# Changing a nanobody against a DUF4296 protein

The target is a DUF4296 domain-containing protein from unclassified Candidatus Cardinium.

Target sequence: MKKYTTLFFTLLFLGIGKLEPIASTTTKATPKVINEILFVNILRDIELLNAWIANKNLPKETADIVYAQHYQAILSLYQVDQKKFEESIAFYLKHSLERATKVYEQTSIAIEALL

Starting nanobody: QVQLVESGGGLVQAGGSLRLSCAASGFTISDSFVYWYRQAPGKEREWVAAISPGDDDTRYADSVKGRFTISRDNAKNTVYLQMNSLKPEDTAVYYCNVATLRVFGGFDDYWGQGTQVTVSA

This is the structural model for those sequences.
Amino acid sequence: MKKYTTLFFTLLFLGIGKLEPIASTTTKATPKVINEILFVNILRDIELLNAWIANKNLPKETADIVYAQHYQAILSLYQVDQKKFEESIAFYLKHSLERATKVYEQTSIAIEALL
Amino acid sequence: QVQLVESGGGLVQAGGSLRLSCAASGFTISDSFVYWYRQAPGKEREWVAAISPGDDDTRYADSVKGRFTISRDNAKNTVYLQMNSLKPEDTAVYYCNVATLRVFGGFDDYWGQGTQVTVSA
């Protein structure tokens, strides 16, 4: 049984992470972002989803729908809501070069560990 | 242990119908995204149809829209591909495919062994 057999490891910037407005003055609740290890695991699975979609030979419109459905399934598996994940994208990938570099390196390592 | 077993292929005249089955064991098909692919001799494998978890969202390649219907029978843990108005260009080995999320990371991508469909002119 073959899975991931011809995967090309490519770190991709997620196009879904538009800079969100800073709404950090809201309630004193849980941390604004998810922890780094969890974020890396989700990003790893999203990168693997991208590679998997590339191998499915789907028309663009169908590929986008399938991607969105699997993306939501990944977030549900880790019990992370989309707003908090988008805030985490901004924190880890868009607001600090140092954090982005570390996270991408850790994501690459996490991908290799599954292959 | 996950298994996918396709059946229902065969030889049919153009204009005829066949129903393919993909029987799943080792997981619950209603929780999974299920795809049908086909591969004709000398051609790349091409996507045919998809069904999302739950029963409400089905998608089809343009070449089969209106002729093929994907469906799921949760009681039998089986996905079907009803193929009507068959054409010689539908001749191929048909595969079902399931992608499942792993609890500890990544995807498992399962394929059946395929079933031959031959449509004579």

Every structure and binding outcome here is computed, and none comes from a measurement.

## Candidate 1: F33I

In the starting design, the first parent, Phe33 of CDR1 rests against target Gln69 and His70. What happens when isoleucine replaces it?

Result: Predicted affinity rises sharply, and this candidate becomes the parent. Ile33 keeps both contacts and adds target Val66, suggesting that a compact, branched side chain fits this helix better. Binder Asp109 loses its salt bridge to target Lys56.

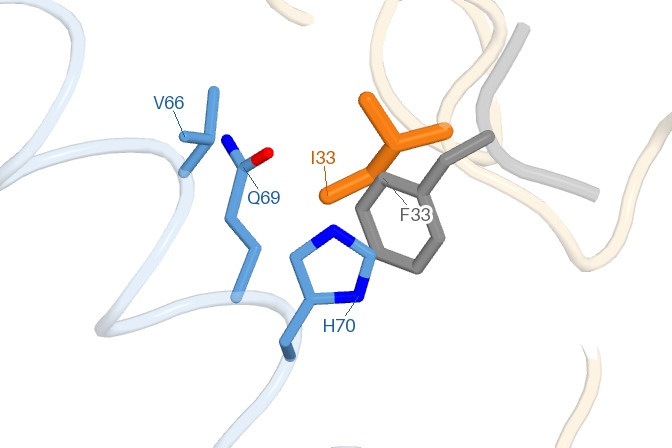
F33I, with the old side chain in gray, the new one in orange and target Val66, Gln69 and His70 in blue. Only one of the repeated predictions is pictured each time, with dashes for its possible hydrogen bonds; the discussion ignores those that don't recur across predictions.

## Candidate 2: V103K

Val103 in CDR3 has no stable contact with the target. Does a long, charged lysine make a difference?

Result: Predicted affinity is essentially unchanged, so the parent stays. Lys103 finds no lasting partner either.

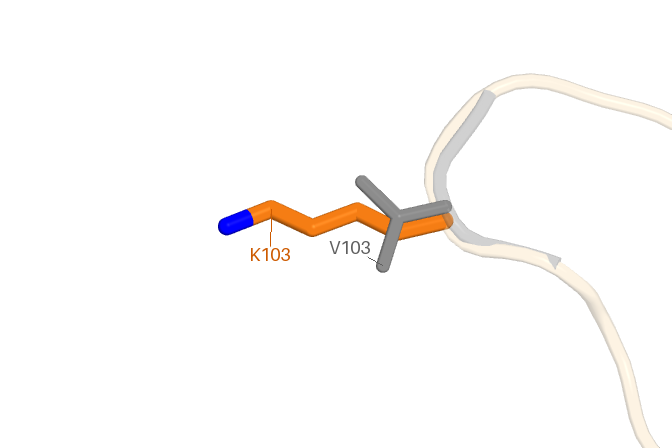
V103K, with no target residue near enough to show.

## Candidate 3: A99L/V103K

In CDR3, Ala99 lies against target Trp52, while Val103 has no regular partner. How does leucine at 99 fare alongside the lysine?

Result: The candidate ranks better and is the new parent. Leu99 touches target Trp52 and His70, and Lys103 grazes target Leu77. Since V103K alone is neutral, the gain probably comes from leucine filling space beside the two rings.

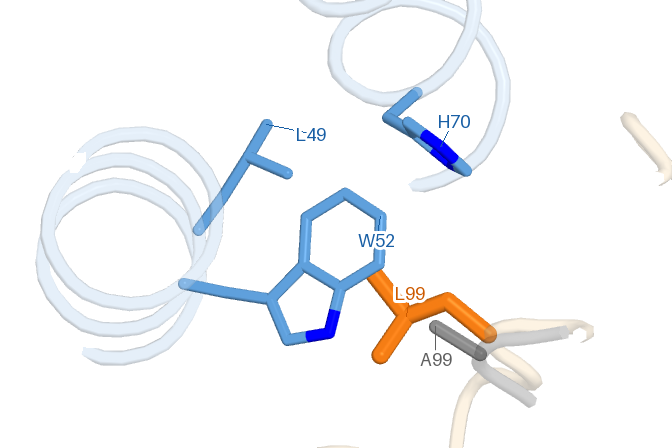
A99L beside target Leu49, Trp52 and His70.

## Candidate 4: I33Y/S52N/T58A/F107L

Binder Ile33 contacts target Val66, Gln69 and His70. In CDR2, Ser52 hydrogen-bonds to target Gln69 and Thr58 has no stable contact. Phe107 in CDR3 meets target Asp45, Leu48, Leu49 and Ile74. What follows from changing all four?

Result: Predicted affinity falls. Tyr33 misses target Val66, Asn52 only brushes target Gln69, and Leu107 keeps just the two target leucines. Binder Tyr35 also loses its hydrogen bond to target His70. No single change can be blamed.

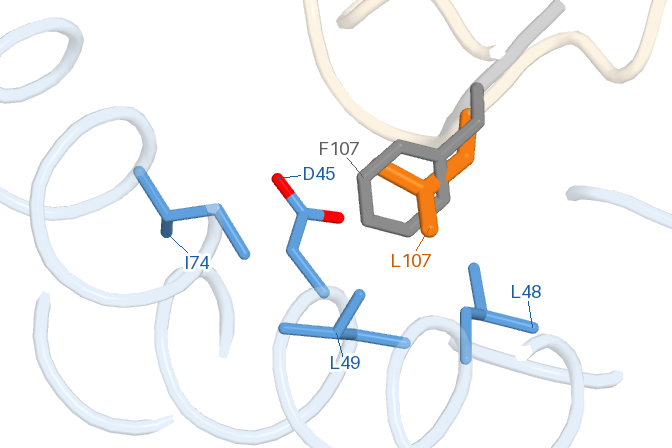
F107L among target Asp45, Leu48, Leu49 and Ile74.

## Candidate 5: I33F/V34T/G105R/F107L

Binder Ile33 and Phe107 have the contacts just described. Val34 in CDR1 has no regular partner, and Gly105 in CDR3 skims target Arg44, Asp45, Tyr78 and Leu114. How does this combination rank?

Result: It ranks worse than the parent. Phe33 gives up target Val66, Leu107 holds only target Leu48 and Leu49, and Arg105 makes glancing contacts. Undoing the first change plausibly contributes, though this candidate cannot separate the effects.

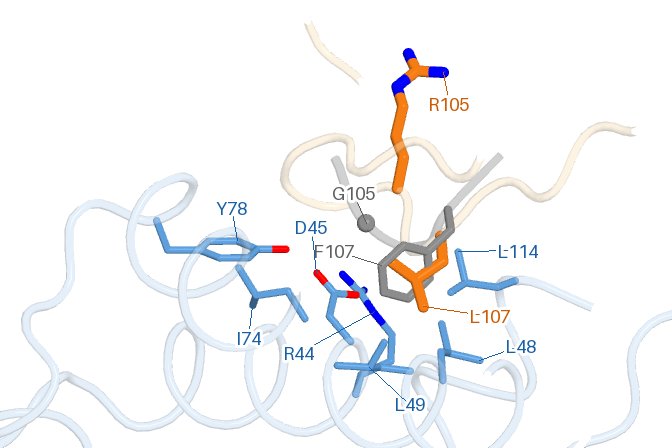
F107L and G105R with target residues including Arg44, Asp45, Leu48 and Leu49.

## Candidate 6: G106N

The backbone of Gly106 in CDR3 hydrogen-bonds to target Asp45. What does adding an asparagine side chain do?

Result: The candidate is predicted to bind far worse. Asn106 makes no stable contact, and binder Leu101 leaves target Ala73. The loop may need glycine's small size or backbone freedom here.

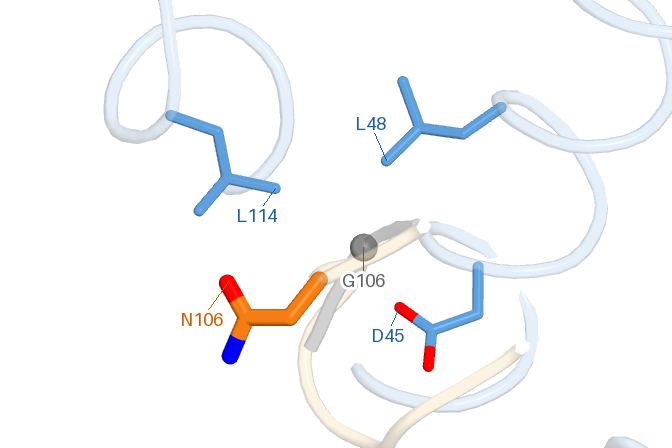
G106N near target Asp45, Leu48 and Leu114.

## Candidate 7: L99I

Binder Leu99 sits against target Trp52 and His70. Does it matter if the side chain branches nearer the backbone?

Result: The ranking is about level, and the parent is kept. Ile99 touches the same two rings, so either isomer seems to serve in this parent.

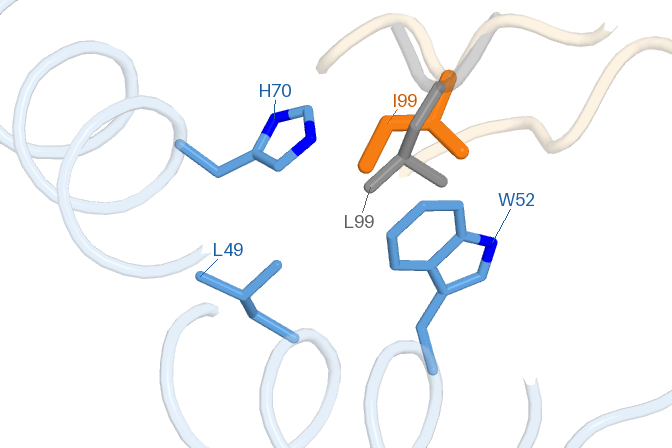
L99I beside target Leu49, Trp52 and His70.

## Candidate 8: F107L

Binder Phe107 covers target Asp45, Leu48, Leu49 and Ile74. How does leucine do on its own?

Result: Predicted affinity rises, and Leu107 is carried forward. It keeps only target Leu48 and Leu49, and the salt bridge from binder Asp109 to target Lys56, regained in candidate 3, disappears. These losses do not explain the gain; perhaps leucine sits more easily against the aliphatic patch. The setbacks in candidates 4 and 5 therefore probably involve their other changes.

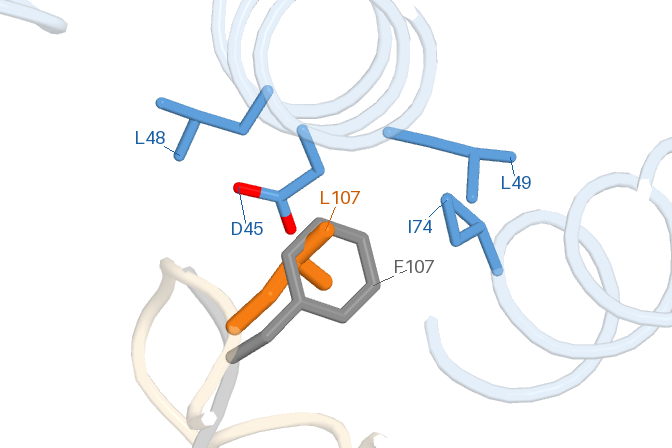
F107L against target Asp45, Leu48, Leu49 and Ile74.

## Candidate 9: G105K

Binder Gly105 lightly touches target Arg44, Asp45, Tyr78 and Leu114. What is the effect of lysine here?

Result: Predicted binding holds steady, and the parent stays. Lys105 grazes target Arg44 and Leu114. Binder Lys103 settles on target Leu77 and Tyr78, and binder Phe104 on target Asn41. These gains may be offset as binder Leu101 leaves target Leu77 and binder Gly106 loses its hydrogen bond.

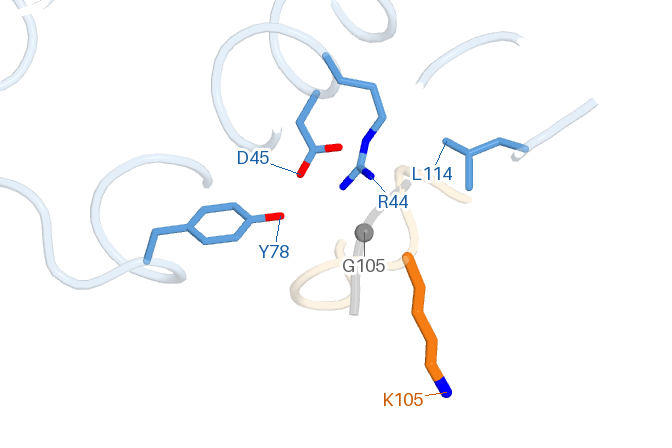
G105K near target Arg44, Asp45, Tyr78 and Leu114.

## Candidate 10: D109S

Asp109 in CDR3 lies against target Trp52 and hydrogen-bonds to it. How does a smaller, neutral serine compare?

Result: Predicted affinity falls steeply, and the nanobody can no longer be placed reliably on the target. Serine may be too short to accept a hydrogen bond from the indole NH.

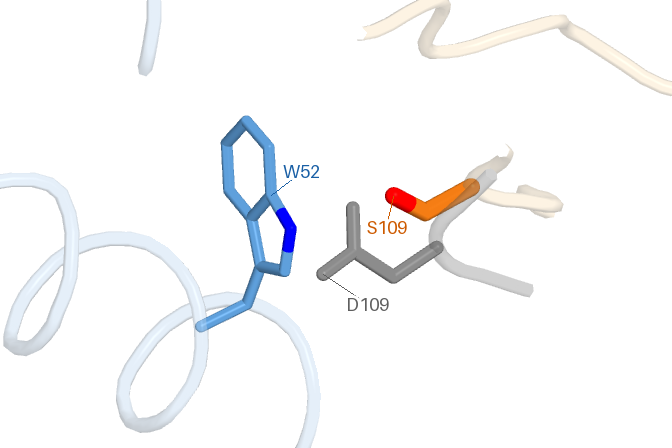
D109S laid onto the parent's pose, beside target Trp52.

## Candidate 11: V34T/T100I/G105K/D108G

Val34 in CDR1 and Thr100 and Asp108 in CDR3 lack stable target contacts, while binder Gly105 skims the surface around target Arg44. What do these changes do together?

Result: The candidate is predicted to bind better and becomes the parent. Lys105 makes only light contact, and the other new residues have no regular partners. The loop contacts shift much as with G105K alone, which is neutral, so they do not explain the gain. An effect on loop shape is possible, but no one change can be credited.

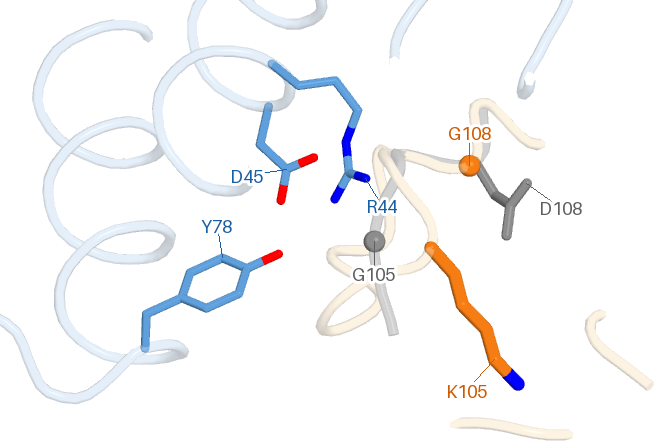
G105K and D108G with target Arg44, Asp45 and Tyr78.

## Candidate 12: Y35S

Tyr35 in CDR1 presses against target Trp52 and Val66 and hydrogen-bonds to target His70. What if the hydroxyl stays but the ring goes?

Result: The candidate ranks far worse. Ser35 has no lasting contact, and binder Tyr37 and Asn97 lose their hydrogen bonds to target Lys56. The ring probably both fills space and carries the hydroxyl to its partner.

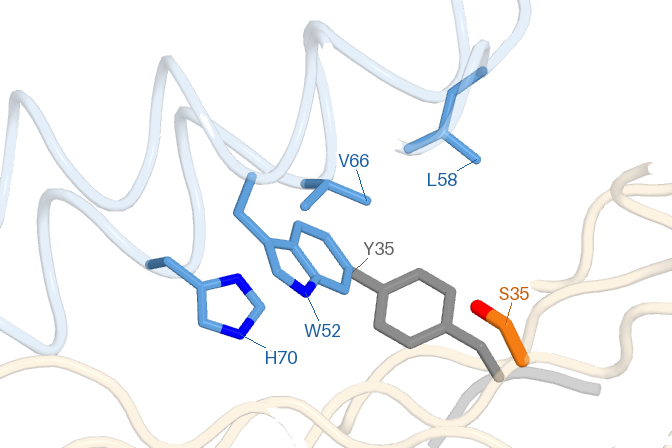
Y35S among target Trp52, Leu58, Val66 and His70.

## Candidate 13: I33F

Binder Ile33 still touches target Val66, Gln69 and His70. How does the original phenylalanine fare in this parent?

Result: Predicted affinity falls. Phe33 loses target Val66, and binder Ser52 loses its hydrogen bond to target Gln69, consistent with the preference seen in candidate 1.

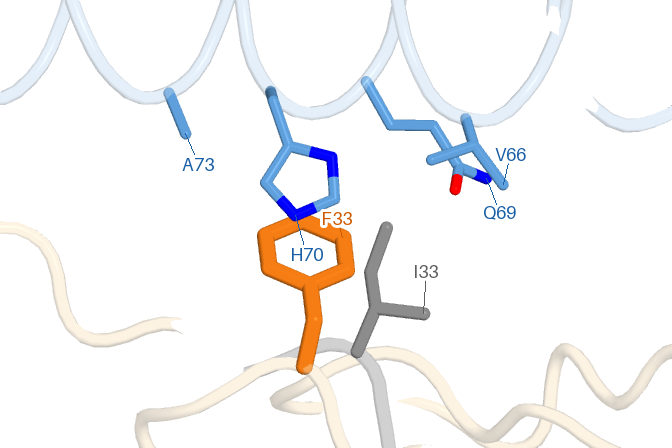
I33F beside target Val66, Gln69, His70 and Ala73.

## Candidate 14: R59L/L99I/K103Q/L107V

Arg59 in CDR2 rests on target Ile65. In CDR3, Leu99 meets target Trp52 and His70, Lys103 meets target Leu77 and Tyr78, and Leu107 now meets target Asp45, Leu48 and Leu49. What comes of removing two charges and swapping both leucines?

Result: There is a large fall in predicted affinity. Leu59 and Gln103 keep their partners, but Ile99 trades target Trp52 for Lys56, and Val107 trades target Leu49 for Trp52. Binder Tyr35 loses its packing with that tryptophan, and binder Asp109 its hydrogen bond. This rearrangement may be the cause, though no change is isolated.

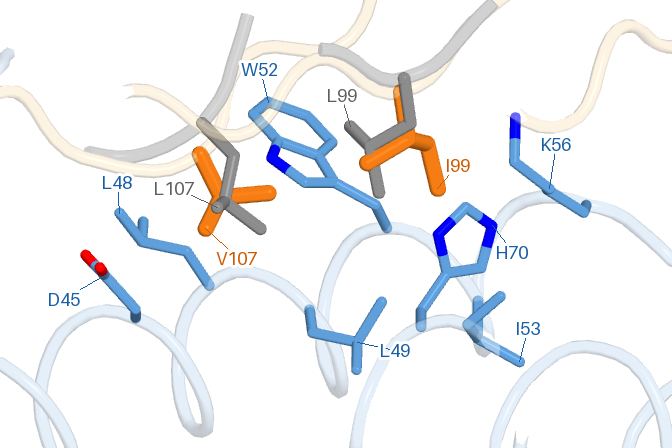
L107V and L99I with target residues including Leu48, Leu49, Trp52, Lys56 and His70.

## Candidate 15: D109Q

Binder Asp109 touches and hydrogen-bonds to target Trp52. How does a longer, neutral amide do?

Result: It ranks far worse, with no dependable model of the complex. Since serine also does poorly, the position may require aspartate's length, its charge or both.

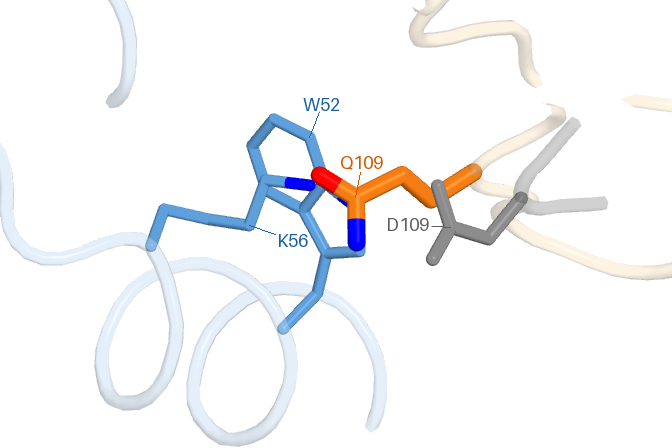
D109Q laid onto the parent's pose, near target Trp52 and Lys56.

## Candidate 16: Y35R/S52T/K103R/G106D

Binder Tyr35 contacts target Trp52, Val66 and His70, and binder Ser52 bonds to target Gln69. In CDR3, Lys103 lies on target Leu77 and Tyr78, while Gly106 brushes target Arg44, Asp45, Leu48 and Leu114. Where does this set rank?

Result: Predicted binding is far worse, and the pose is too uncertain to read contacts from. Earlier single changes make positions 35 and 106 the likely suspects.

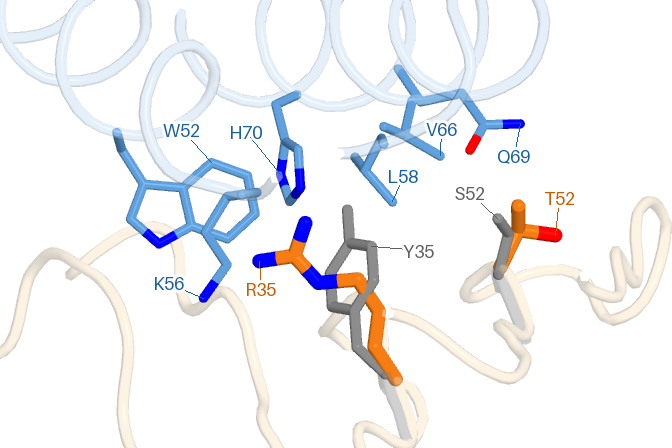
Y35R and S52T laid onto the parent's pose, with target residues including Trp52, Val66, Gln69 and His70.

## Candidate 17: I33Y

Binder Ile33 meets target Val66, Gln69 and His70 with a nonpolar side chain. What happens with tyrosine, which can also hydrogen-bond?

Result: The candidate ranks worse. Tyr33 keeps these contacts and bonds to target Gln69, but binder Ser52 and Asp57 lose their bonds to that glutamine, and binder Tyr35 its bond to target His70. A bulky ring here seems to disturb its neighbours.

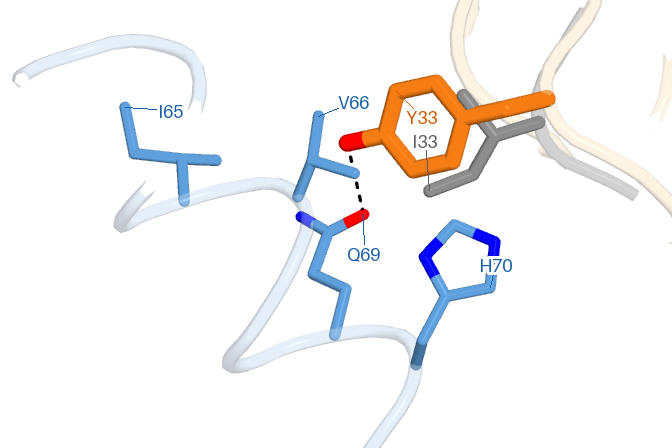
I33Y beside target Ile65, Val66, Gln69 and His70.

## Candidate 18: L99I

Binder Leu99 lies against target Trp52 and His70, in a loop altered since candidate 7. How does isoleucine compare now?

Result: It is predicted to bind worse. Ile99 keeps both rings and adds target Lys56. Binder Leu107 gains contact with target Trp52, which loses its packing with binder Tyr35 and its hydrogen bond to binder Asp109. Tolerance for isoleucine apparently depends on the surrounding residues.

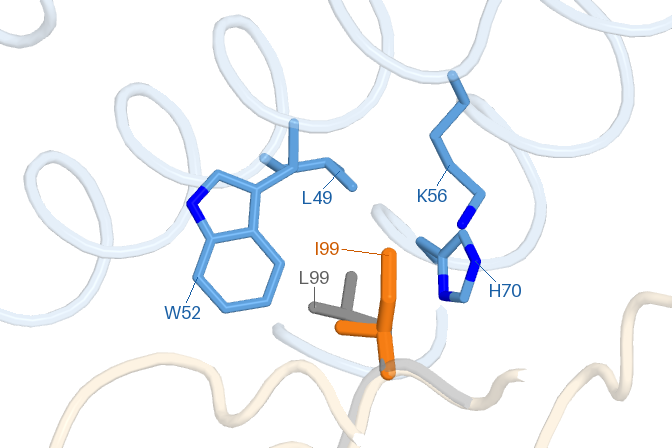
L99I among target Leu49, Trp52, Lys56 and His70.

## The design carrying F33I/V34T/A99L/T100I/V103K/G105K/F107L/D108G

Candidate 11 is the best overall. It ranks far better than the start, and its interface is predicted with confidence.

Final nanobody: QVQLVESGGGLVQAGGSLRLSCAASGFTISDSITYWYRQAPGKEREWVAAISPGDDDTRYADSVKGRFTISRDNAKNTVYLQMNSLKPEDTAVYYCNVLILRKFKGLGDYWGQGTQVTVSA

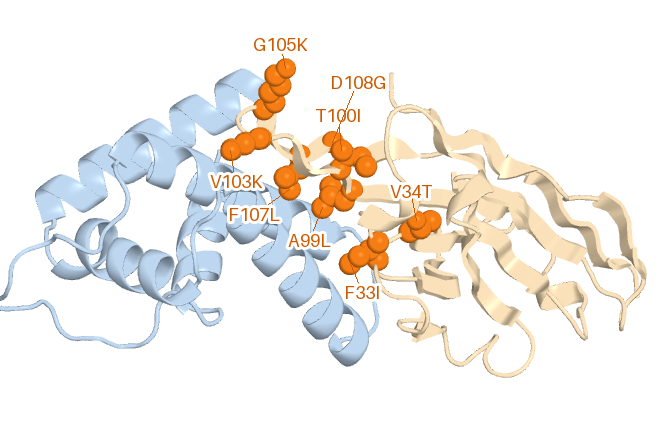
The final complex, with the target in pale blue, the binder in pale orange and side chains that differ from the start as orange spheres.

## What this target wants from a binder

The predictions favor a core built around target Trp52 and His70. The binder supplies tyrosine at 35 for packing and a hydrogen bond, leucine at 99 for nonpolar bulk, and aspartate at 109 to bond with the tryptophan. The aspartate's salt bridge appears dispensable.

Compact isoleucine is favored at binder position 33, where it seems to leave room for Ser52 and Asp57 to bond with target Gln69. Leucine at 107 suits target Leu48 and Leu49, and glycine is preferred at 106, even though its hydrogen bond can be lost. Binder Tyr37 and Asn97 hold target Lys56, while binder Trp47, Leu101 and Phe104 add packing, but none of these is tested by a change.

The predictions argue against aromatic rings at 33, a side chain at 106, replacing binder Tyr35 or Asp109, and changes that loosen their hold on target Trp52.